# Side-chain requirements of a nanobody against a PqqD family chaperone

The target was a PqqD family peptide modification chaperone from Actinomycetota, or possibly one domain of that protein. Its site combined a strand and adjoining loops with a neighbouring helical surface, offering backbone groups, hydrophobic side chains and acidic residues.

Target sequence: MTISADTVVGRADVVWRRTFDRVLVRVPGEGVVVELAGTAVALWDRVEQPCRFDDLCAELAGRHGADLGTVTADVAAAVGELTAGGVLDGG

Starting nanobody (VHH): QVQLQESGGGLVQAGGSLRLSCAASGSISKTNDMGWYRQAPGKEREFVAAIDTEGSTGYADSVKGRFTISRDNAKNTVYLQMNSLKPEDTAVYYCAVSLNPGFKISYWGQGTQVTVSS

Co-folded model of the target and the binder:
């Protein structure tokens, strides 16, 4: 299962707080806290404005000097997990 | 939805034992590092123990030899066997689950209280 290149990814309507190097997210009605660090914060920052999946992947790959294919798989997994958890909207 | 079901906390006398467990379920597709942290009143949350998917473990110095972490990958469940408990082990114990090795995304449970009476 893959996310299509033109899927628009954005932030869900959640309670969140930025610390120095982390983002803490609480999805209303959930009993967990989601902590984003490192590259996950870069992803969170980029989707402050809704963003096409392929643009998100290209930006993250360029920022980290990483292979686009590898980054695309990692971003797809992260977006999938965060969307299923109610942190992001995808689609 | 992501769920972390912590259990096993309670009141125990010094020298006693407790076994904590935490099952990760719901929309979680896979887990990487799983572990336990604790926070005593008025103190910062501190690392207790962690275990990776291959079974490699790490412990805080204050619990080495007394606590044992283990996991069941098929159930996405992590356990903490706590032996020779001391009053200073009194804290809320939080389960933490790392989901994506390419991105640092972690889920934290609500915590379970462990109280060790003298």
């Amino acid at each position: 299962m893959t996310i299509s290149a033109d899927t628009v990814v954005g932030r869900a309507d959640v309670v969140w707080r930025r610390t120095f190097d982390r983002v803490l997210v609480r999805v209303p009605g959930e009993g967990v806290v989601v902590e984003l660090a490192g590259t996950a914060v870069a992803l969170w920052d980029r989707v402050e404005q809704p963003c096409r999946f392929d643009d998100l992947c290209a930006e993250l790959a360029g920022r980290h000097g990483a292979d686009l294919g590898t980054v695309t798989a990692d971003v797809a997994a992260a977006v999938g997990e965060l969307t299923a958890g109610g942190v992001l909207d995808g689609g | 939805q992501v769920q972390l079901q912590e259990s096993g906390g309670g009141l125990v006398q010094a020298g006693g034992s407790l076994r904590l467990s935490c099952a990760a379920s719901g929309s979680i597709s896979k887990t990487n590092d799983m572990g336990w942290y604790r926070q005593a009143p008025g103190k910062e949350r501190e690392f207790v123990a962690a275990i990776d998917t291959e079974g490699s473990t790490g412990y805080a110095d204050s619990v080495k030899g007394r606590f044992t972490i283990s996991r069941d990958n098929a159930k996405n469940t992590v356990y903490l066997q706590m032996n020779s408990l001391k009053p200073e082990d009194t804290a809320v114990y939080y389960c933490a689950v790392s989901l994506n090795p390419g991105f640092k995304i972690s889920y934290w449970g609500q915590g379970t209280q462990v109280t060790v009476s003298s």

Residues are numbered sequentially along each chain, without an antibody numbering scheme. All structures were computer models, and their effects on binding were predicted rather than measured. Each round edited the working design, the best nanobody so far, and was compared with it.

## 1. Lys104Met and Ser106Asn

In the nanobody's CDR3 loop, Lys104 rested against target Ala37 and shared a backbone hydrogen bond with it, while Ser106 paired similarly with target Glu35. Replacing them with methionine and asparagine left predicted binding essentially unchanged, and neither edit was kept.

Both backbone bonds survived. Asn106 added a hydrogen bond to Glu35, and backbone bonds appeared elsewhere, without evident benefit. These positions probably contributed mainly through their main chain.

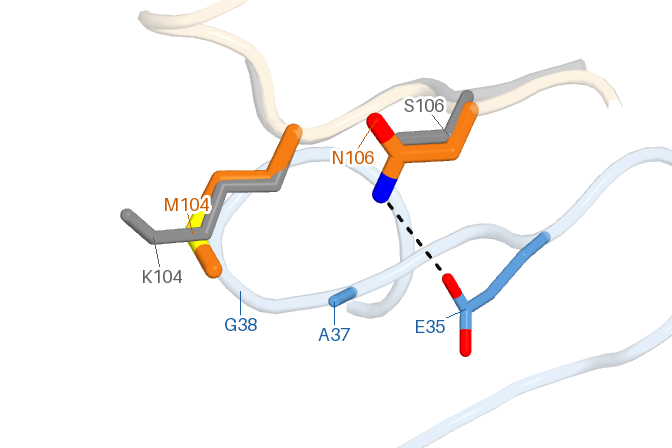
Lys104Met and Ser106Asn beside target Glu35, Ala37 and Gly38, with old side chains gray, new ones orange and target residues blue. The close-ups each come from a single predicted structure, whose polar contacts are dashed; only those that persist from model to model count as bonds in the text.

## 2. Ser29Asn and Ile105Val

Ser29 in CDR1 had no stable contact, whereas Ile105 in CDR3 lay against target Leu36, Ala78 and Leu82. With asparagine and valine substituted, the nanobody was much less likely to bind, by the model, and was discarded.

No reliable pose emerged. Valine, one carbon shorter, may have underfilled this hydrophobic patch, although Asn29 could not be excluded as the cause.

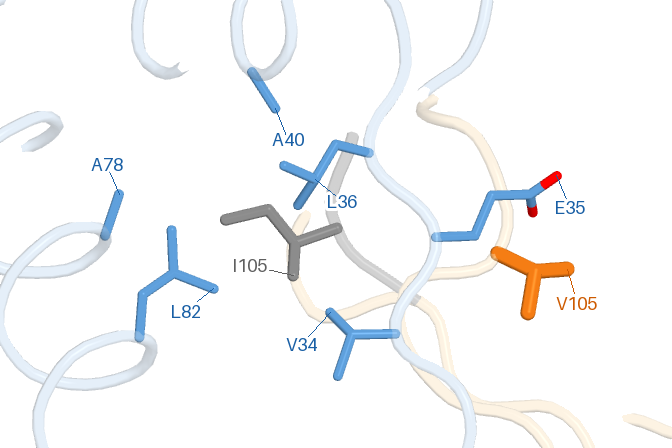
Ile105Val, laid onto the earlier design's pose, near target Leu36, Ala78 and Leu82.

## 3. Asn100Ile and Ser106Gly

This round edited CDR3 at Asn100, which only grazed target Asp74, Ala77 and Ala78, and at Ser106, the backbone partner of target Glu35. The pair was predicted to diminish binding sharply and was dropped.

The complex could not be modelled with confidence. Glycine may have loosened the paired strand, or isoleucine may have disturbed the loop's shape.

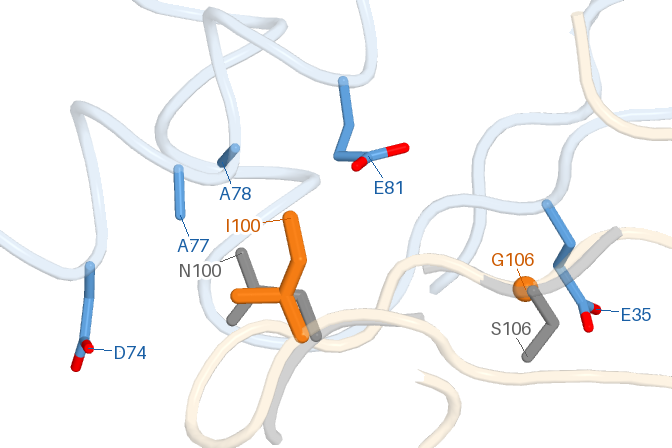
Asn100Ile and Ser106Gly with target Glu35, Asp74, Ala77 and Ala78.

## 4. Asn100Gln and Lys104Gly

Asn100, at the edge of the target helix, was lengthened to glutamine, and Lys104, bonded to target Ala37, became glycine. These edits were expected to hurt greatly, so the working design stood.

The variant's placement was uncertain. Added flexibility at a backbone anchor offered one explanation, and a need for asparagine's particular geometry another.

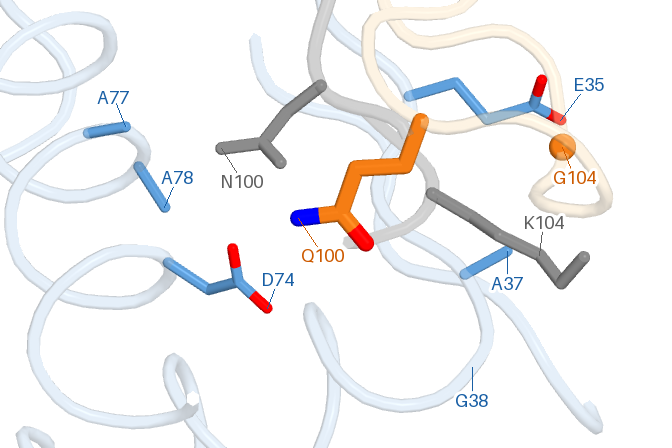
Lys104Gly and Asn100Gln, laid onto the earlier design's pose, near target Ala37, Asp74, Ala77 and Ala78.

## 5. Leu99Tyr and Gly102Arg

Two CDR3 residues with marginal contacts were enlarged: Leu99, near target Glu81, and Gly102, near target Asp74. The variant was predicted to bind more tightly and became the working design.

Tyr99 packed against Glu81, and Arg102 lay along Asp74 and formed a salt bridge with it, although nanobody Ile105 lost contact with target Ala78. Longer side chains apparently reached the acidic face of the helix, but their separate contributions were unknown.

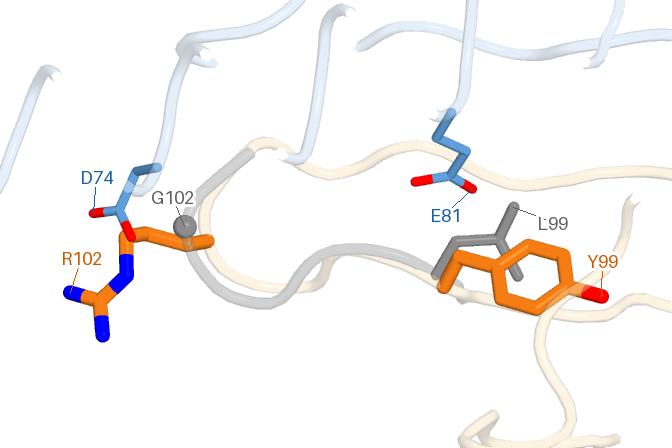
Leu99Tyr and Gly102Arg beside target Asp74 and Glu81.

## 6. Ser27Gly and Asn100Arg

Ser27 in CDR1 touched target Ala84 and hydrogen-bonded to its backbone, while Asn100 brushed target Ala77 and Ala78. Exchanging them for glycine and arginine was predicted to diminish binding severely, and the variant was set aside.

Gly27 barely reached Ala84, and Arg100 found no lasting partner. Framework contacts from Val2 to target Val32 and from Gln110 to target Gly31 also disappeared. Losing the serine hydroxyl plausibly removed an anchor, though arginine may have shared responsibility.

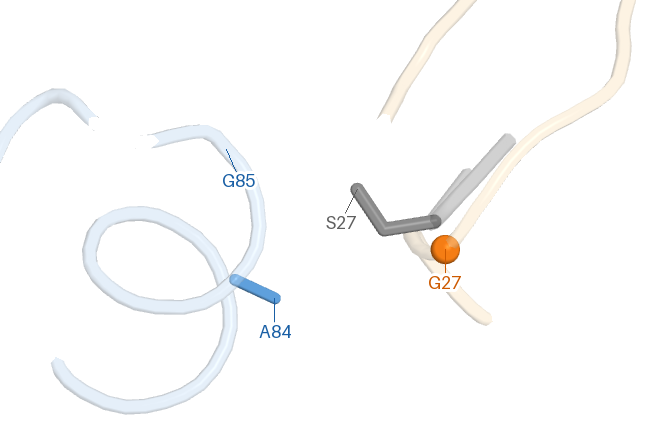
Ser27Gly next to target Ala84 and Gly85.

## 7. Asn100His and Ile105Asn

Histidine replaced the lightly engaged Asn100, and asparagine replaced Ile105, which packed against target Leu36 and Leu82. By the model, binding became far less likely, and both edits were rejected.

No dependable complex was obtained. A polar amide would be poorly suited to lying between leucines. However, every replacement of Asn100 had also accompanied a large predicted loss, hinting at a structural role that its slight contacts did not reveal.

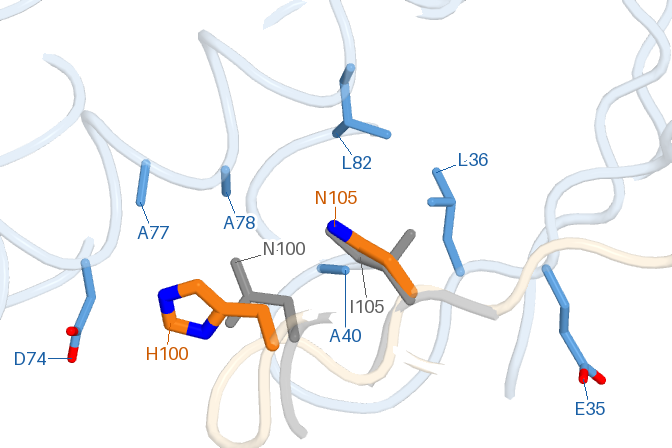
Ile105Asn and Asn100His with target Leu36, Ala77, Ala78 and Leu82.

## 8. Ser56Asn and Pro101Gly

Neither Ser56 in CDR2 nor Pro101 in CDR3 held a steady contact with the target. Their conversion to asparagine and glycine was predicted to boost binding, and both edits were carried forward.

The new residues also stayed clear of the target, and framework Gln110 lost its contacts with target Gly31. The contacts therefore did not explain the gain, though removing proline might have let CDR3 settle more comfortably.

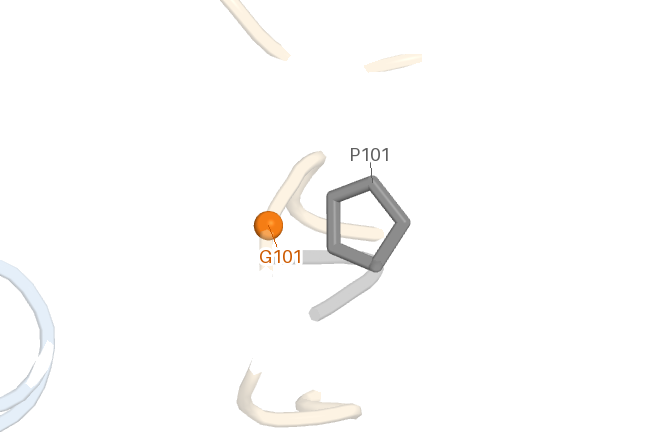
Pro101Gly, with no target residue close enough to be drawn.

## 9. Ser29Arg and Ser106Trp

Ser29, now skimming target Glu81, became arginine, and Ser106, still paired with target Glu35, became tryptophan. The resulting nanobody was predicted to bind more weakly and was not retained.

Arg29 only brushed target Gly80 and Glu81, forming no salt bridge. Trp106 preserved the backbone bond and added packing against Glu35. No lost contact accounted for the decline, although either bulky residue may have been awkward to accommodate.

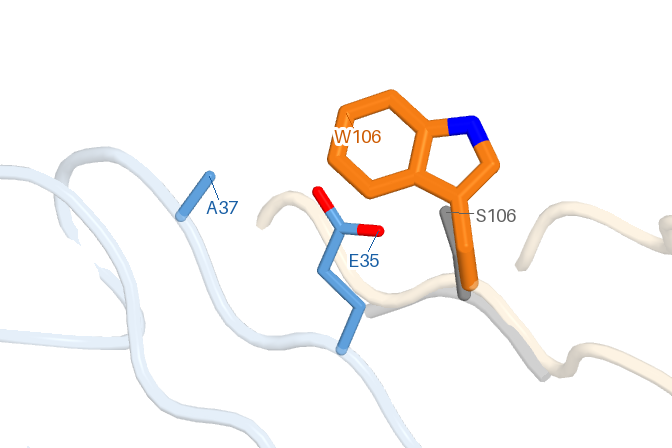
Ser106Trp beside target Glu35 and Ala37.

## 10. Lys104Pro

Lys104, which packed on target Ala37 and bonded to its backbone, was changed to proline alone. The edit was expected neither to help nor to hurt appreciably, and lysine stayed.

Pro104 kept both interactions. Because proline has no amide hydrogen, the bond presumably used the nanobody's carbonyl oxygen. Together with the methionine variant, this suggested that the positive charge was dispensable.

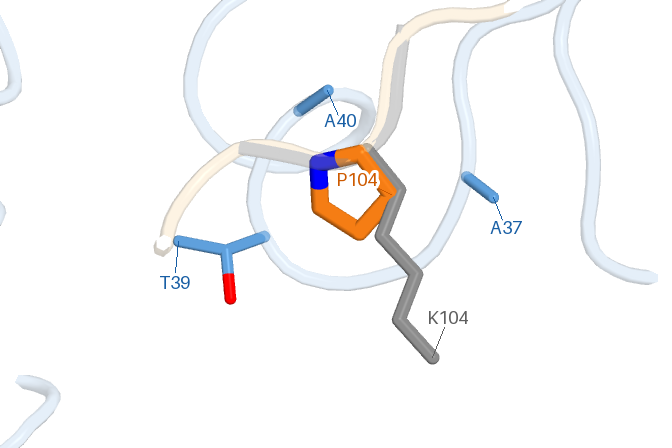
Lys104Pro near target Ala37, Thr39 and Ala40.

## 11. Ser27Val and Phe103Ser

Valine replaced Ser27, the hydrogen-bond partner of target Ala84. Serine replaced Phe103 of CDR3, which occupied a pocket lined by target Thr39, Ala40, Leu43, Leu60, Asp74, Val75 and Ala78. A steep fall in binding was predicted, and the variant was abandoned.

The model gave no trustworthy pose. Serine would leave the largely hydrophobic pocket vacant, while valine lacked a hydroxyl for Ala84, so either edit could have been responsible.

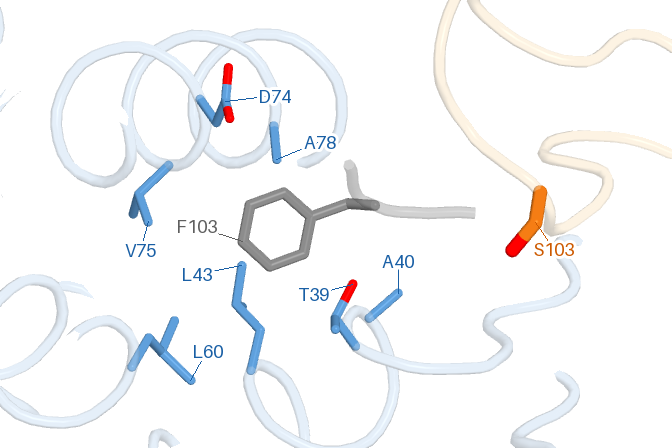
Phe103Ser, laid onto the earlier design's pose, among target Thr39, Ala40, Leu43, Leu60, Asp74, Val75 and Ala78.

## 12. Phe103Tyr and Ile105Val

Phe103, in that same pocket, gained a hydroxyl, and Ile105, against target Leu36 and Leu82, was shortened to valine. Although chemically conservative, the edits made binding much less likely, by the model, and were not adopted.

The pose was again unresolved. Burying a hydroxyl among nonpolar groups may have been costly. Val105 had also appeared in round 2, which strengthened the suspicion against it without isolating its effect.

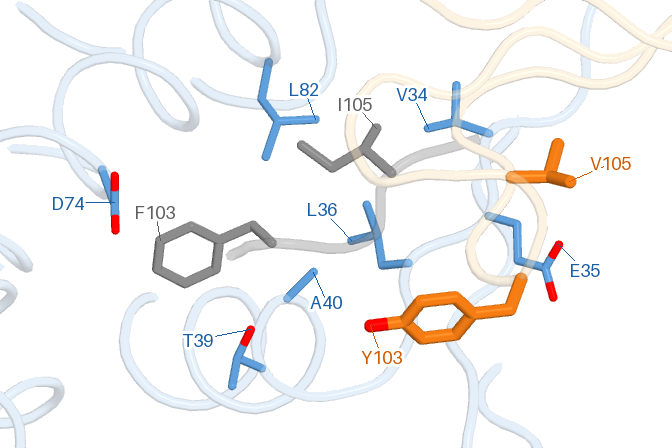
Phe103Tyr and Ile105Val, laid onto the earlier design's pose, near target Leu36, Thr39, Ala40, Asp74 and Leu82.

## 13. Ser98Ile and Ser106Thr

Two CDR3 serines were edited: Ser98, which had no consistent target contact, and Ser106, the backbone partner of target Glu35. Isoleucine and threonine together were expected to help, and they entered the working design.

Ile98 remained away from the target, Thr106 kept the backbone bond, and framework Gln1 lost contact with target Glu30. No new contact explained the improvement. Both residues are beta-branched and favor extended conformations, so they may have steadied CDR3 for strand pairing.

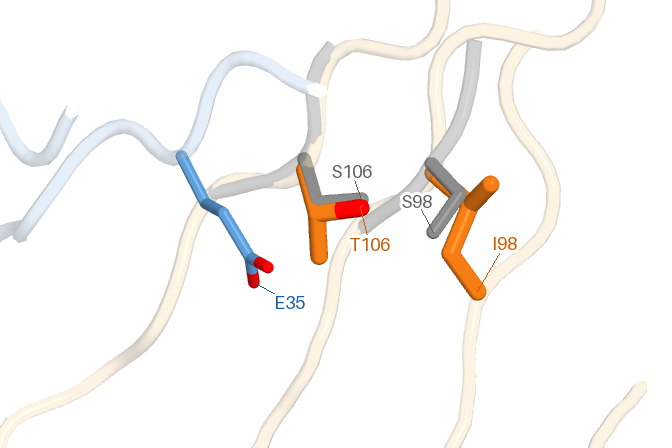
Ser106Thr and Ser98Ile, shown with target Glu35.

## 14. Tyr107Gly

Tyr107 in CDR3 packed against target Val34 and Glu81 and hydrogen-bonded to the latter. Reducing it to glycine was predicted to weaken binding greatly, so tyrosine was retained.

Gly107 made only glancing contact with target Val32, Val33 and Val34. Despite small gains elsewhere, nanobody Val2, Gln3 and Ser27 lost hydrogen bonds to target Glu30, Gly29 and Ala84, respectively. The tyrosine seemed to bridge the target's strand and helix while holding neighbouring parts of the nanobody in place.

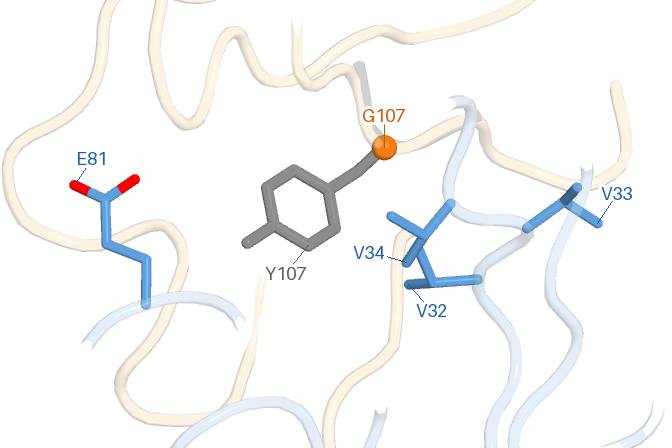
Tyr107Gly with target Val32, Val33, Val34 and Glu81.

## 15. Phe103Leu

Phe103, whose ring reached target Leu43, Leu60 and Val75 within the pocket, was replaced by leucine alone. Tighter binding was predicted, and the edit joined the working design.

Leu103 packed against target Thr39, Ala40, Asp74 and Ala78 but gave up those other contacts, and nanobody Arg102 lost a backbone hydrogen bond to Thr39. The reduced contacts did not themselves explain the gain. Leucine may have fitted with less strain while remaining hydrophobic, unlike serine or tyrosine's hydroxyl.

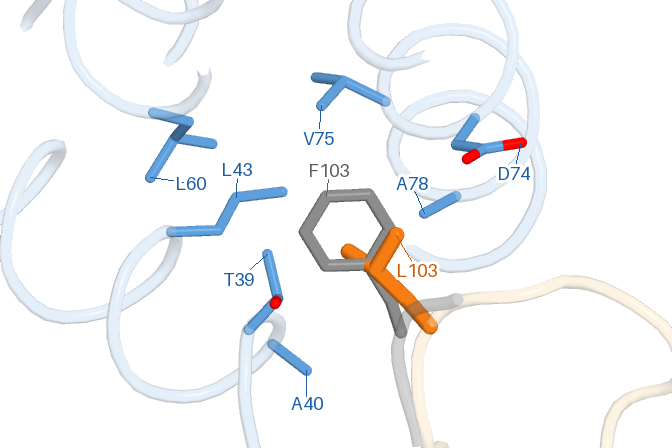
Phe103Leu among target Thr39, Ala40, Leu43, Leu60, Asp74, Val75 and Ala78.

## 16. Ser27Gly and Tyr107Asn

Glycine replaced Ser27, bonded to target Ala84, and asparagine replaced Tyr107, which spanned target Val34 and Glu81. The nanobody was predicted to bind far more weakly, leaving the working design unchanged.

Both new residues scarcely touched the target. Nanobody Tyr99, Leu103 and Ile105 gained some packing, but Gln3 and Tyr99 lost hydrogen bonds to the backbone of target Gly31 and Ala78, respectively. Asparagine was probably too short to replace the ring, though Gly27 may have added to the loss.

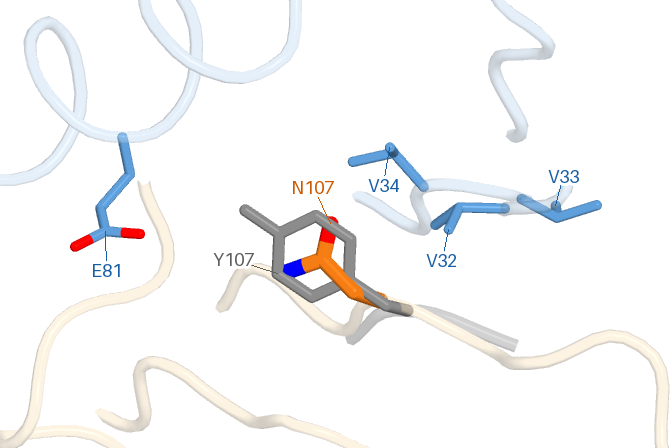
Tyr107Asn with target Val32, Val33, Val34 and Glu81.

## The final design and what the target favored

The best design came from round 15 and carried Ser56Asn, Ser98Ile, Leu99Tyr, Pro101Gly, Gly102Arg, Phe103Leu and Ser106Thr. It was predicted to bind far more tightly than the starting nanobody, with a confidently modelled interface.

Final sequence: QVQLQESGGGLVQAGGSLRLSCAASGSISKTNDMGWYRQAPGKEREFVAAIDTEGNTGYADSVKGRFTISRDNAKNTVYLQMNSLKPEDTAVYYCAVIYNGRLKITYWGQGTQVTVSS

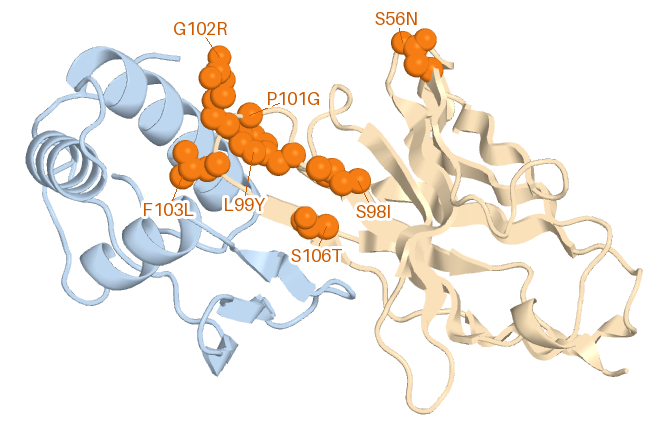
The final complex, with the target pale blue, the nanobody pale orange and side chains that differ from the start as orange spheres.

The predictions favored a binder that paired its backbone with the target's strand, through Lys104, Thr106 and framework Trp108 opposite target Ala37, Glu35 and Val33. Position 104 tolerated methionine or proline, while threonine at 106, introduced with Ile98, accompanied a gain. The nanobody's N-terminal residues covered the target from Gly29 to Val32.

Among side chains, the clearest preferences were for leucine over phenylalanine in the pocket at 103 and for tyrosine at 107, between target Val34 and Glu81. Paired edits also supported Ile105 against target Leu36 and Leu82, the Ser27 hydroxyl at target Ala84, and Tyr99 with Arg102 along the acidic helix, although the final model showed Arg102 packing on target Asp74 without the salt bridge.

The predictions argued against shrinking Tyr107. Less certainly, because these edits never came alone, they disfavored polar residues at 103 or 105, shortening Ile105, replacing Ser27 or Asn100, glycine at 104 or 106, and tryptophan at 106. Overall, they favored well-fitted hydrophobic side chains on a paired strand over simply adding contacts.